Editing a minibinder against the pyocin activator protein PrtN

The starting design was a 73-residue helical minibinder set against PrtN from Rhodobacterales. All effects on binding are estimates from modeled structures, and none has been tested experimentally.

Target sequence, possibly a single domain: MKTLYLLLARYDGKPFIPIDNVLEDFFCGMSKKVFLHKIDSGEIRLPMCRLHPGQKAIKGVSVQDLADYLDACSAAARKELQKKRTIRPDYSHVEPDHLPDGPF

Starting binder: SRLIRENFEYIKNQIRRVAIEEGVRDLEFVLKVGRNYAEYFRGLYGLSDREFRELLRMVERFIEELMAELAAQ

The binder's first two helices and their connecting loop formed the interface. Helix 1 and the loop lay against the target's Leu4, Tyr5 and Leu8, with polar contacts near its N-terminus and at Gln64 and Asp68. Helix 2 ran from the target's Tyr5, past its Asp12 to Pro15 loop, to Phe16, Leu51 and His52. Each variant was made from the parent, meaning the best design so far, and all edits were in the binder.

Relative to the parent, Arg17 to Lys with Leu44 to Pro made a far poorer predicted binder, with no reliable placement on the target. Arg17 had hydrogen-bonded to the target's Gln64 and formed a salt bridge with Asp68, while Leu44 had rested on the target's His52. Lysine keeps the charge but offers fewer hydrogen bonds, and proline disrupts helices, so either could have been responsible.

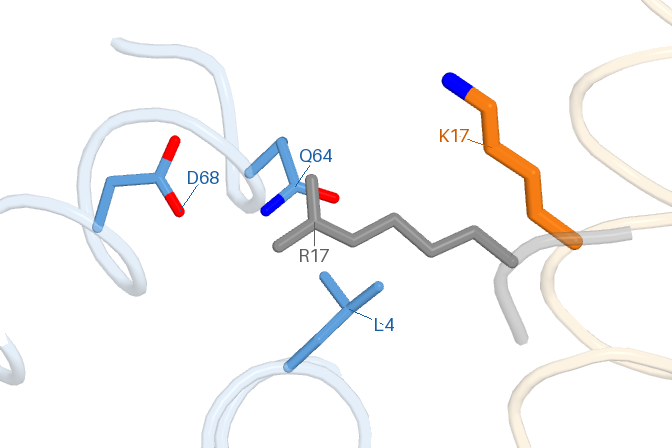
Arg17 to Lys near the target's Leu4, Gln64 and Asp68, with the old side chain gray, the new one orange and target residues blue. In every panel, a dashed line is a polar contact in that particular model; the description keeps to bonds found in a majority of the models.

The Glu21 to Asp, Tyr40 to Glu variant was expected to bind much less avidly than the parent. Its position on the target was uncertain. Glu21 had only grazed the target's Lys2, whereas Tyr40 had covered Phe16 and Leu51. A charge on that greasy patch seemed the likelier cause.

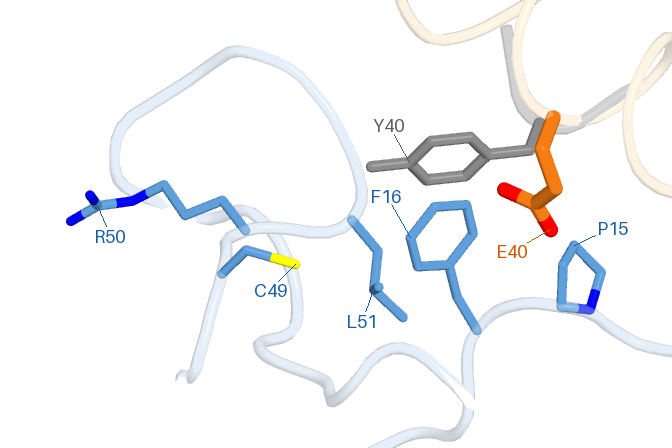
Tyr40 to Glu beside the target's Phe16, Arg50 and Leu51.

Predicted binding strength for Val18 to Ala with Val33 to Ala was far lower than the parent's, and no dependable complex emerged. Both valines had packed against the target's Leu8, so trimming them probably left that leucine poorly covered.

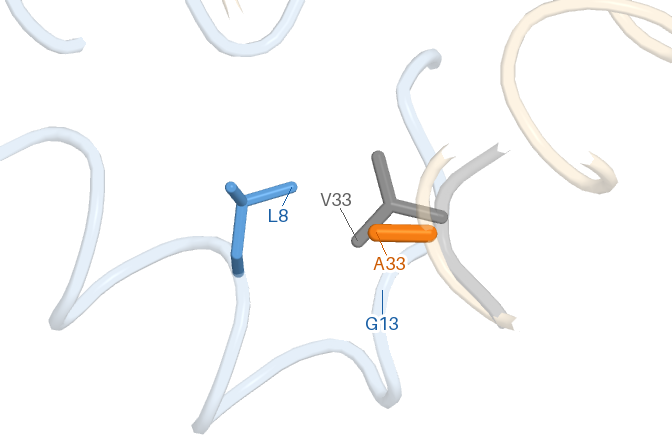
Val33 to Ala beside the target's Leu8 and Gly13.

Asn7 to Leu, Gln14 to Phe and Val18 to Leu together gave a likely better binder, which became the parent. Gln14 had just brushed the target's Gln64, but Phe14 settled against Leu4, Leu8, Val63 and Gln64. Leu18 kept the target's Leu8 and reached Tyr5 as well. Position 7 made no lasting contact either way. Burying more hydrophobic surface plausibly explained the gain, though no edit was tested alone.

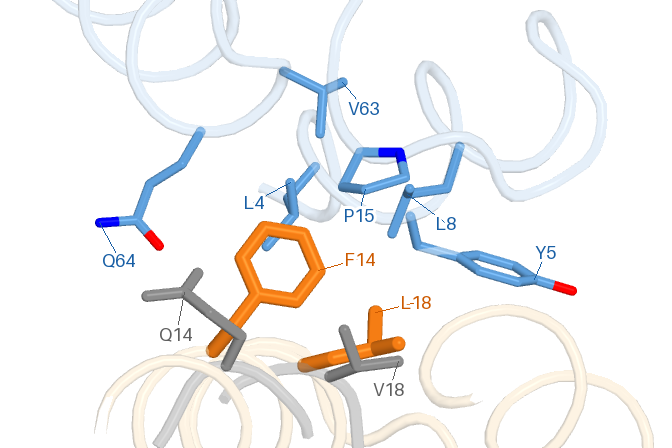
Gln14 to Phe and Val18 to Leu among the target's Leu4, Tyr5, Leu8, Val63 and Gln64.

Leu18 to Phe with Phe29 to His made the design a much poorer binder in the model, without a convincing pose. Both original residues had packed on the target's Tyr5 and Leu8. A ring at 18 may have crowded that space, and histidine at 29 may have been too polar for it.

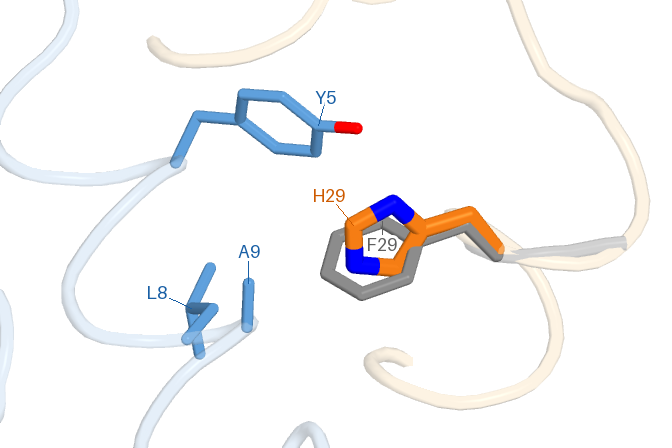
Phe29 to His, laid onto the earlier design's pose, near the target's Tyr5, Leu8 and Ala9.

The Gly43 to Glu, Leu44 to Met variant was predicted to bind more avidly than the parent and replaced it. Met44 kept the contact with the target's His52 and extended to Pro53, which position 43 barely reached before or after. The binder's Tyr40 also regained a hydrogen bond to the target's Arg50 backbone. Methionine's reach may have helped, as may replacing a flexible glycine within a helix.

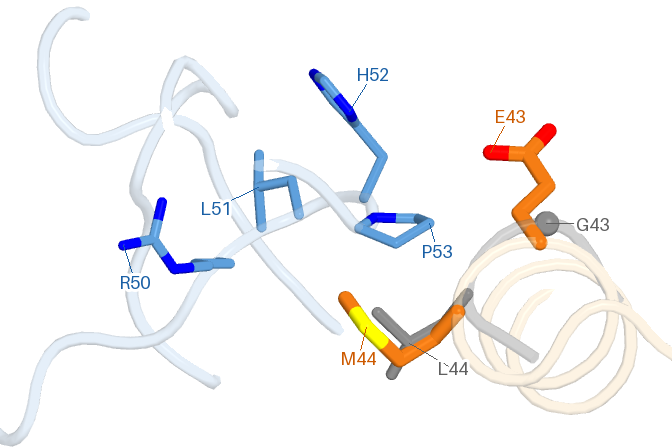
Leu44 to Met and Gly43 to Glu near the target's Leu51, His52 and Pro53.

Computed binding strength for Leu18 to Val, Lys32 to Arg and Met44 to Glu was lower than the parent's, so the parent stayed. Val18 lost the target's Tyr5, Arg32 failed to keep lysine's salt bridge with Asp12, and Glu44 left His52. The binder's Glu22 and Tyr40 also lost hydrogen bonds to the target's backbone. The cost could not be assigned to any one edit.

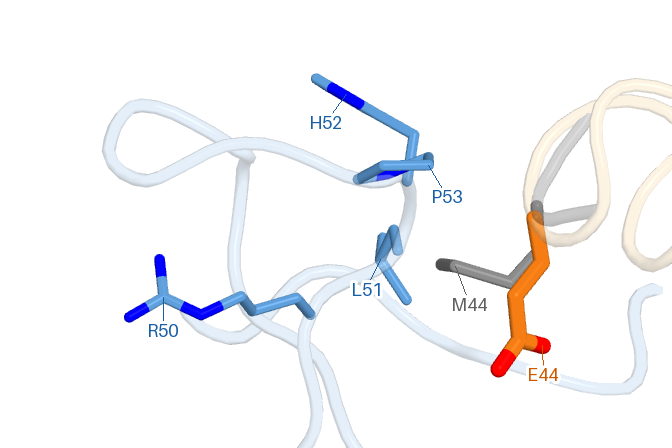
Met44 to Glu near the target's Leu51, His52 and Pro53.

Tyr37 to Asn with Tyr40 to Leu was likely a better binder than the parent and was carried forward. Asn37 kept the target's Pro15 but released Phe16. Leu40 packed on both, giving up Leu51 and the Arg50 backbone bond. The binder's Glu43 now met the target's Leu51 and its Tyr10 hydrogen-bonded to Gln64, while its Glu22 lost some backbone bonds. Smaller side chains may have let helix 2 sit more comfortably, but these mixed changes did not clearly explain the gain.

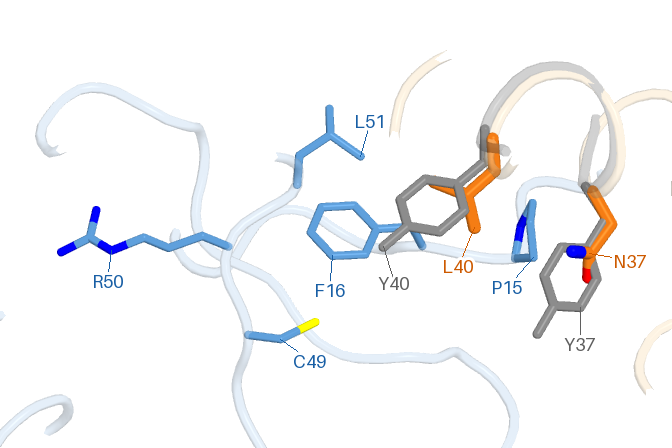
Tyr40 to Leu and Tyr37 to Asn beside the target's Pro15, Phe16 and Leu51.

Against this parent, Lys32 to Gln with Asn36 to Ala made a far poorer predicted binder. Gln32 traded the salt bridge with the target's Asp12 for a bond to its backbone. Ala36 could not make asparagine's hydrogen bonds to the Asp12 and Gly13 backbone, and the binder's Val33 came away from Gly13. This target loop appeared to need polar partners for its charge and exposed backbone.

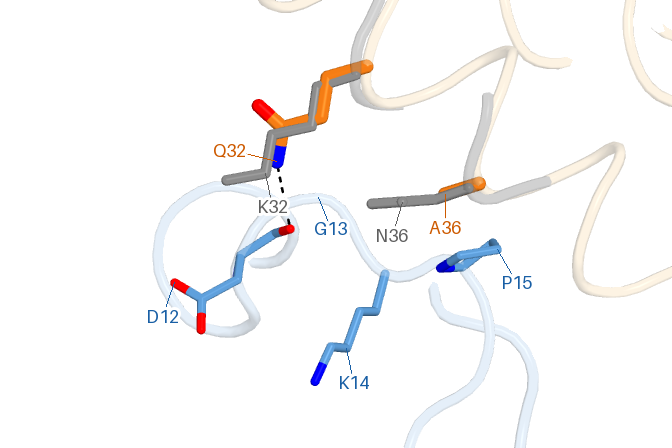
Asn36 to Ala and Lys32 to Gln along the target's Asp12 to Pro15 loop.

The Phe29 to Met, Lys32 to Glu variant was expected to bind far less avidly than the parent and could not be placed with confidence. Methionine removed the flat ring that had lain on the target's Tyr5, Leu8 and Ala9. Glutamate presumably faced repulsion from the target's Asp12, which lysine had attracted.

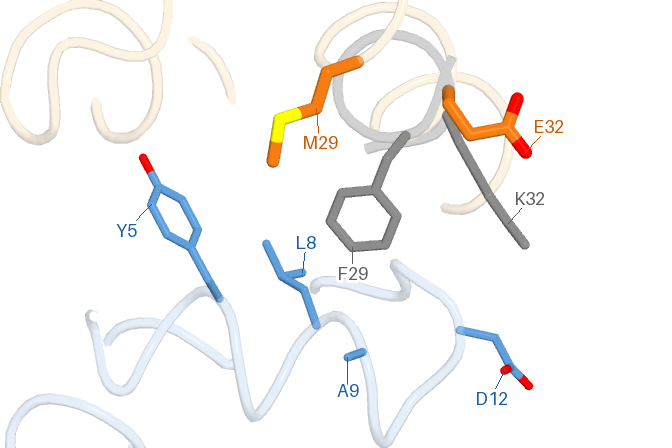
Phe29 to Met and Lys32 to Glu near the target's Tyr5, Leu8, Ala9 and Asp12.

Modeled binding strength for Leu18 to Lys with Glu22 to Lys was far below the parent's, with no trustworthy pose. The first edit put a charge where leucine had covered the target's Tyr5 and Leu8. The second removed a carboxylate that had accepted a hydrogen bond from the Tyr5 backbone and lain beside the target's Lys2. Lysine cannot fill that role and would probably be repelled.

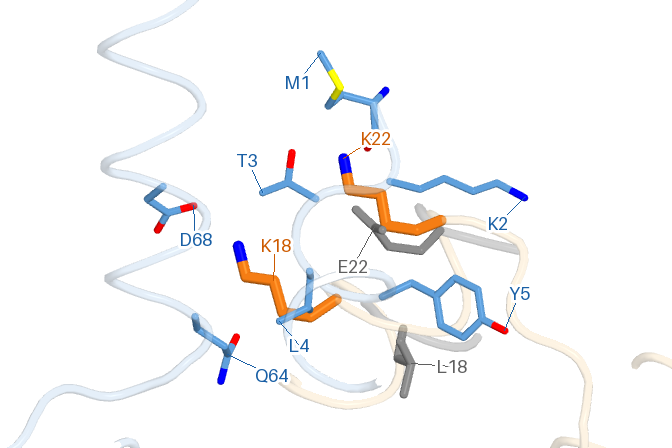
Glu22 to Lys and Leu18 to Lys, laid onto the earlier design's pose, near the target's Lys2, Leu4 and Tyr5.

Phe29 to Trp, Val33 to Gln and Leu40 to Glu gave what was likely a much poorer binder, and its placement was unresolved. The old side chains had made nonpolar contacts from the target's Tyr5 and Leu8 to Pro15 and Phe16. Added bulk at 29, polarity at 33 or charge at 40 could each have spoiled the fit.

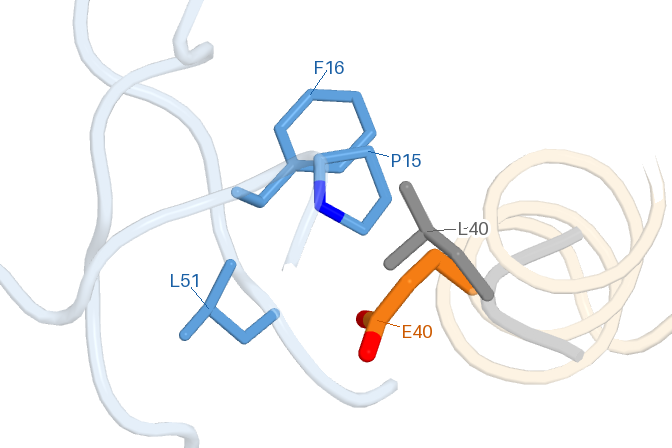
Leu40 to Glu beside the target's Pro15, Phe16 and Leu51.

Relative to the parent, Val24 to Leu, Phe29 to Leu and Val33 to Leu made a far weaker predicted binder that lacked a reliable pose. The original residues had fitted around the target's Tyr5, Leu8, Ala9 and Gly13. Every replacement was hydrophobic, which suggested that shape mattered here too.

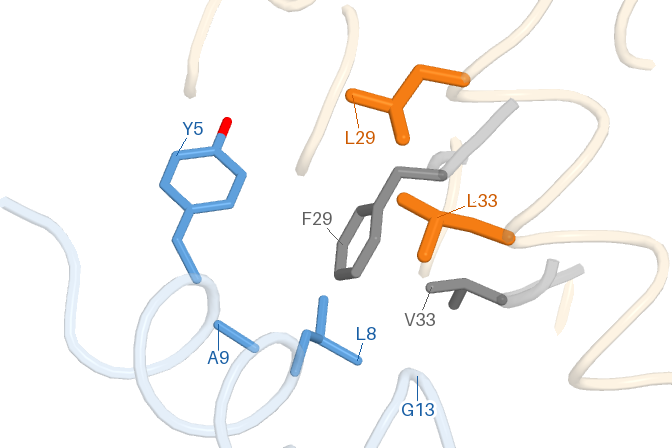
Val33 to Leu and Phe29 to Leu near the target's Tyr5, Leu8, Ala9 and Gly13.

The variant with Phe14 to Met, Arg17 to Val and Leu40 to Tyr was predicted to bind much less avidly, and no credible complex formed. It removed the ring lying among the target's Leu4, Leu8 and Val63, along with arginine's means of bonding to Gln64 and Asp68. Earlier parents had tolerated Tyr40, so the helix 1 edits were the stronger suspects.

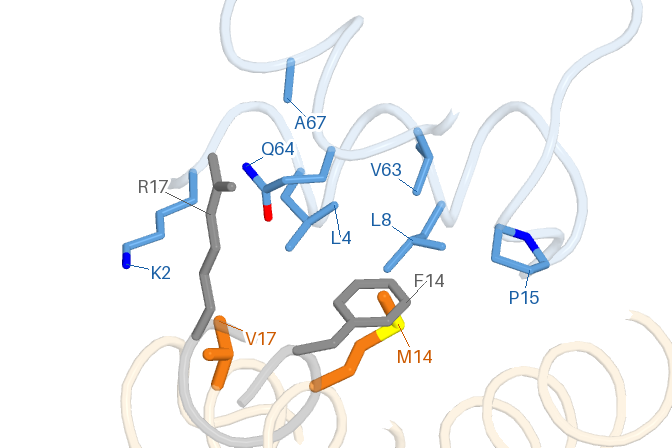
Phe14 to Met and Arg17 to Val near the target's Leu4, Leu8, Val63 and Gln64.

Binding strength for Val24 to Pro with Asn37 to Trp was computed to be far lower than the parent's. Pro24 still touched the target's Tyr5, and Trp37 kept Pro15 while adding Phe104. The binder's Tyr10 and Arg17 also met the target's C-terminal tail, but Tyr10 and Phe14 lost Gln64, and Arg17 lost Leu4. The tail contacts apparently did not make up for loosening the main site.

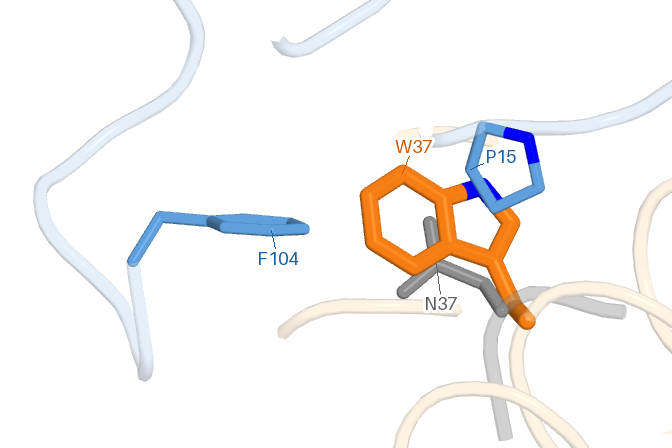
Asn37 to Trp with the target's Pro15 and Phe104.

Asn36 to Asp with Glu43 to Gly was likely a far poorer binder than the parent, with no well-defined pose. Aspartate lacks the amide hydrogens with which Asn36 could bond to the target's Asp12 and Gly13 backbone, and it brought negative charge near Asp12. Glycine removed the side chain touching the target's Leu51 and may have loosened the helix.

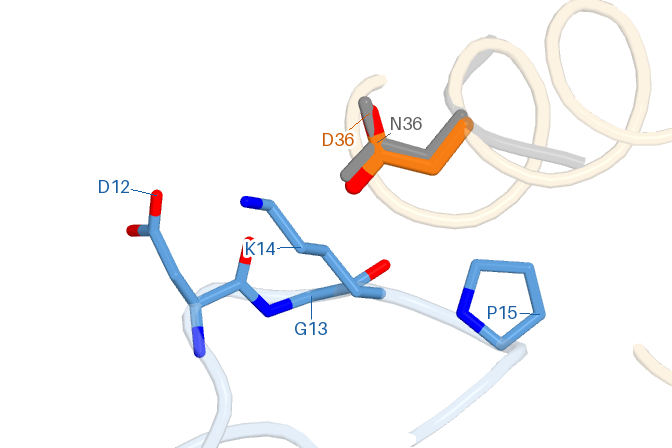
Asn36 to Asp, laid onto the earlier design's pose, beside the target's Asp12, Gly13 and Pro15.

Phe14 to Tyr with Phe29 to Leu made a much poorer predicted binder than the parent. Leu29 retained the contacts with the target's Tyr5, Leu8 and Ala9, but Tyr14 barely reached Val63 and lost the rest of phenylalanine's packing. The binder's Arg17 also lost its salt bridge with the target's Asp68. The added hydroxyl may have been unwelcome in that hydrophobic site, although the edits were not separated.

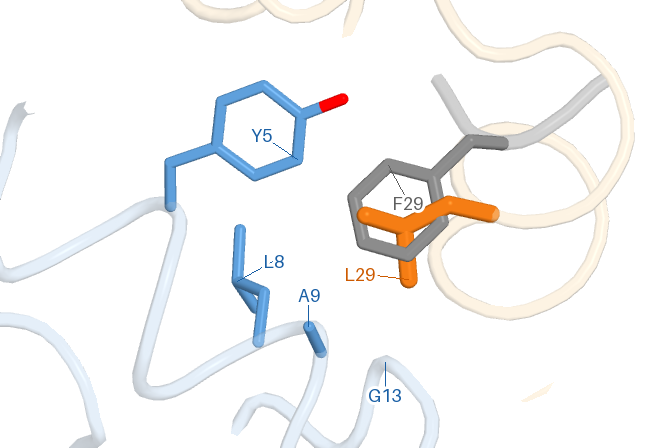
Phe29 to Leu near the target's Tyr5, Leu8 and Ala9.

The best design overall was the parent formed by Tyr37 to Asn and Tyr40 to Leu, which also carried Asn7 to Leu, Gln14 to Phe, Val18 to Leu, Gly43 to Glu and Leu44 to Met. It was predicted to bind far better than the start, with a confidently modeled interface.

Final binder: SRLIRELFEYIKNFIRRLAIEEGVRDLEFVLKVGRNNAELFREMYGLSDREFRELLRMVERFIEELMAELAAQ

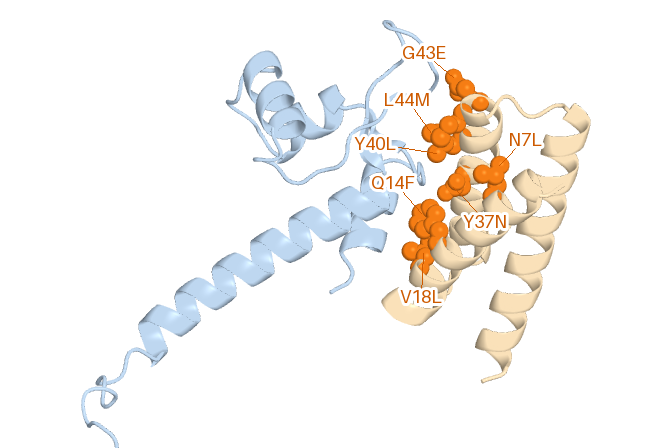
The final complex, with the target pale blue, the binder pale orange and side chains that differ from the start as orange spheres.

The predictions favored close hydrophobic packing around the target's Leu4, Tyr5 and Leu8, supplied by the binder's Phe14, Leu18, Val24, Phe29 and Val33. Around that core they favored specific polar partners: Arg17 for the target's Gln64 and Asp68, Glu22 for its N-terminal backbone, Lys32 for Asp12, and Asn36 for the loop backbone. Farther along, they favored the binder's Asn37 and Leu40 at the target's Pro15 and Phe16, and Glu43 and Met44 by Leu51. Since edits always came in groups, individual preferences remained inferences. The models argued against charges at binder positions 18 and 40, charge reversals at 22 and 32, proline within a helix, and assuming that a similar side chain would serve at 14, 29 or 33.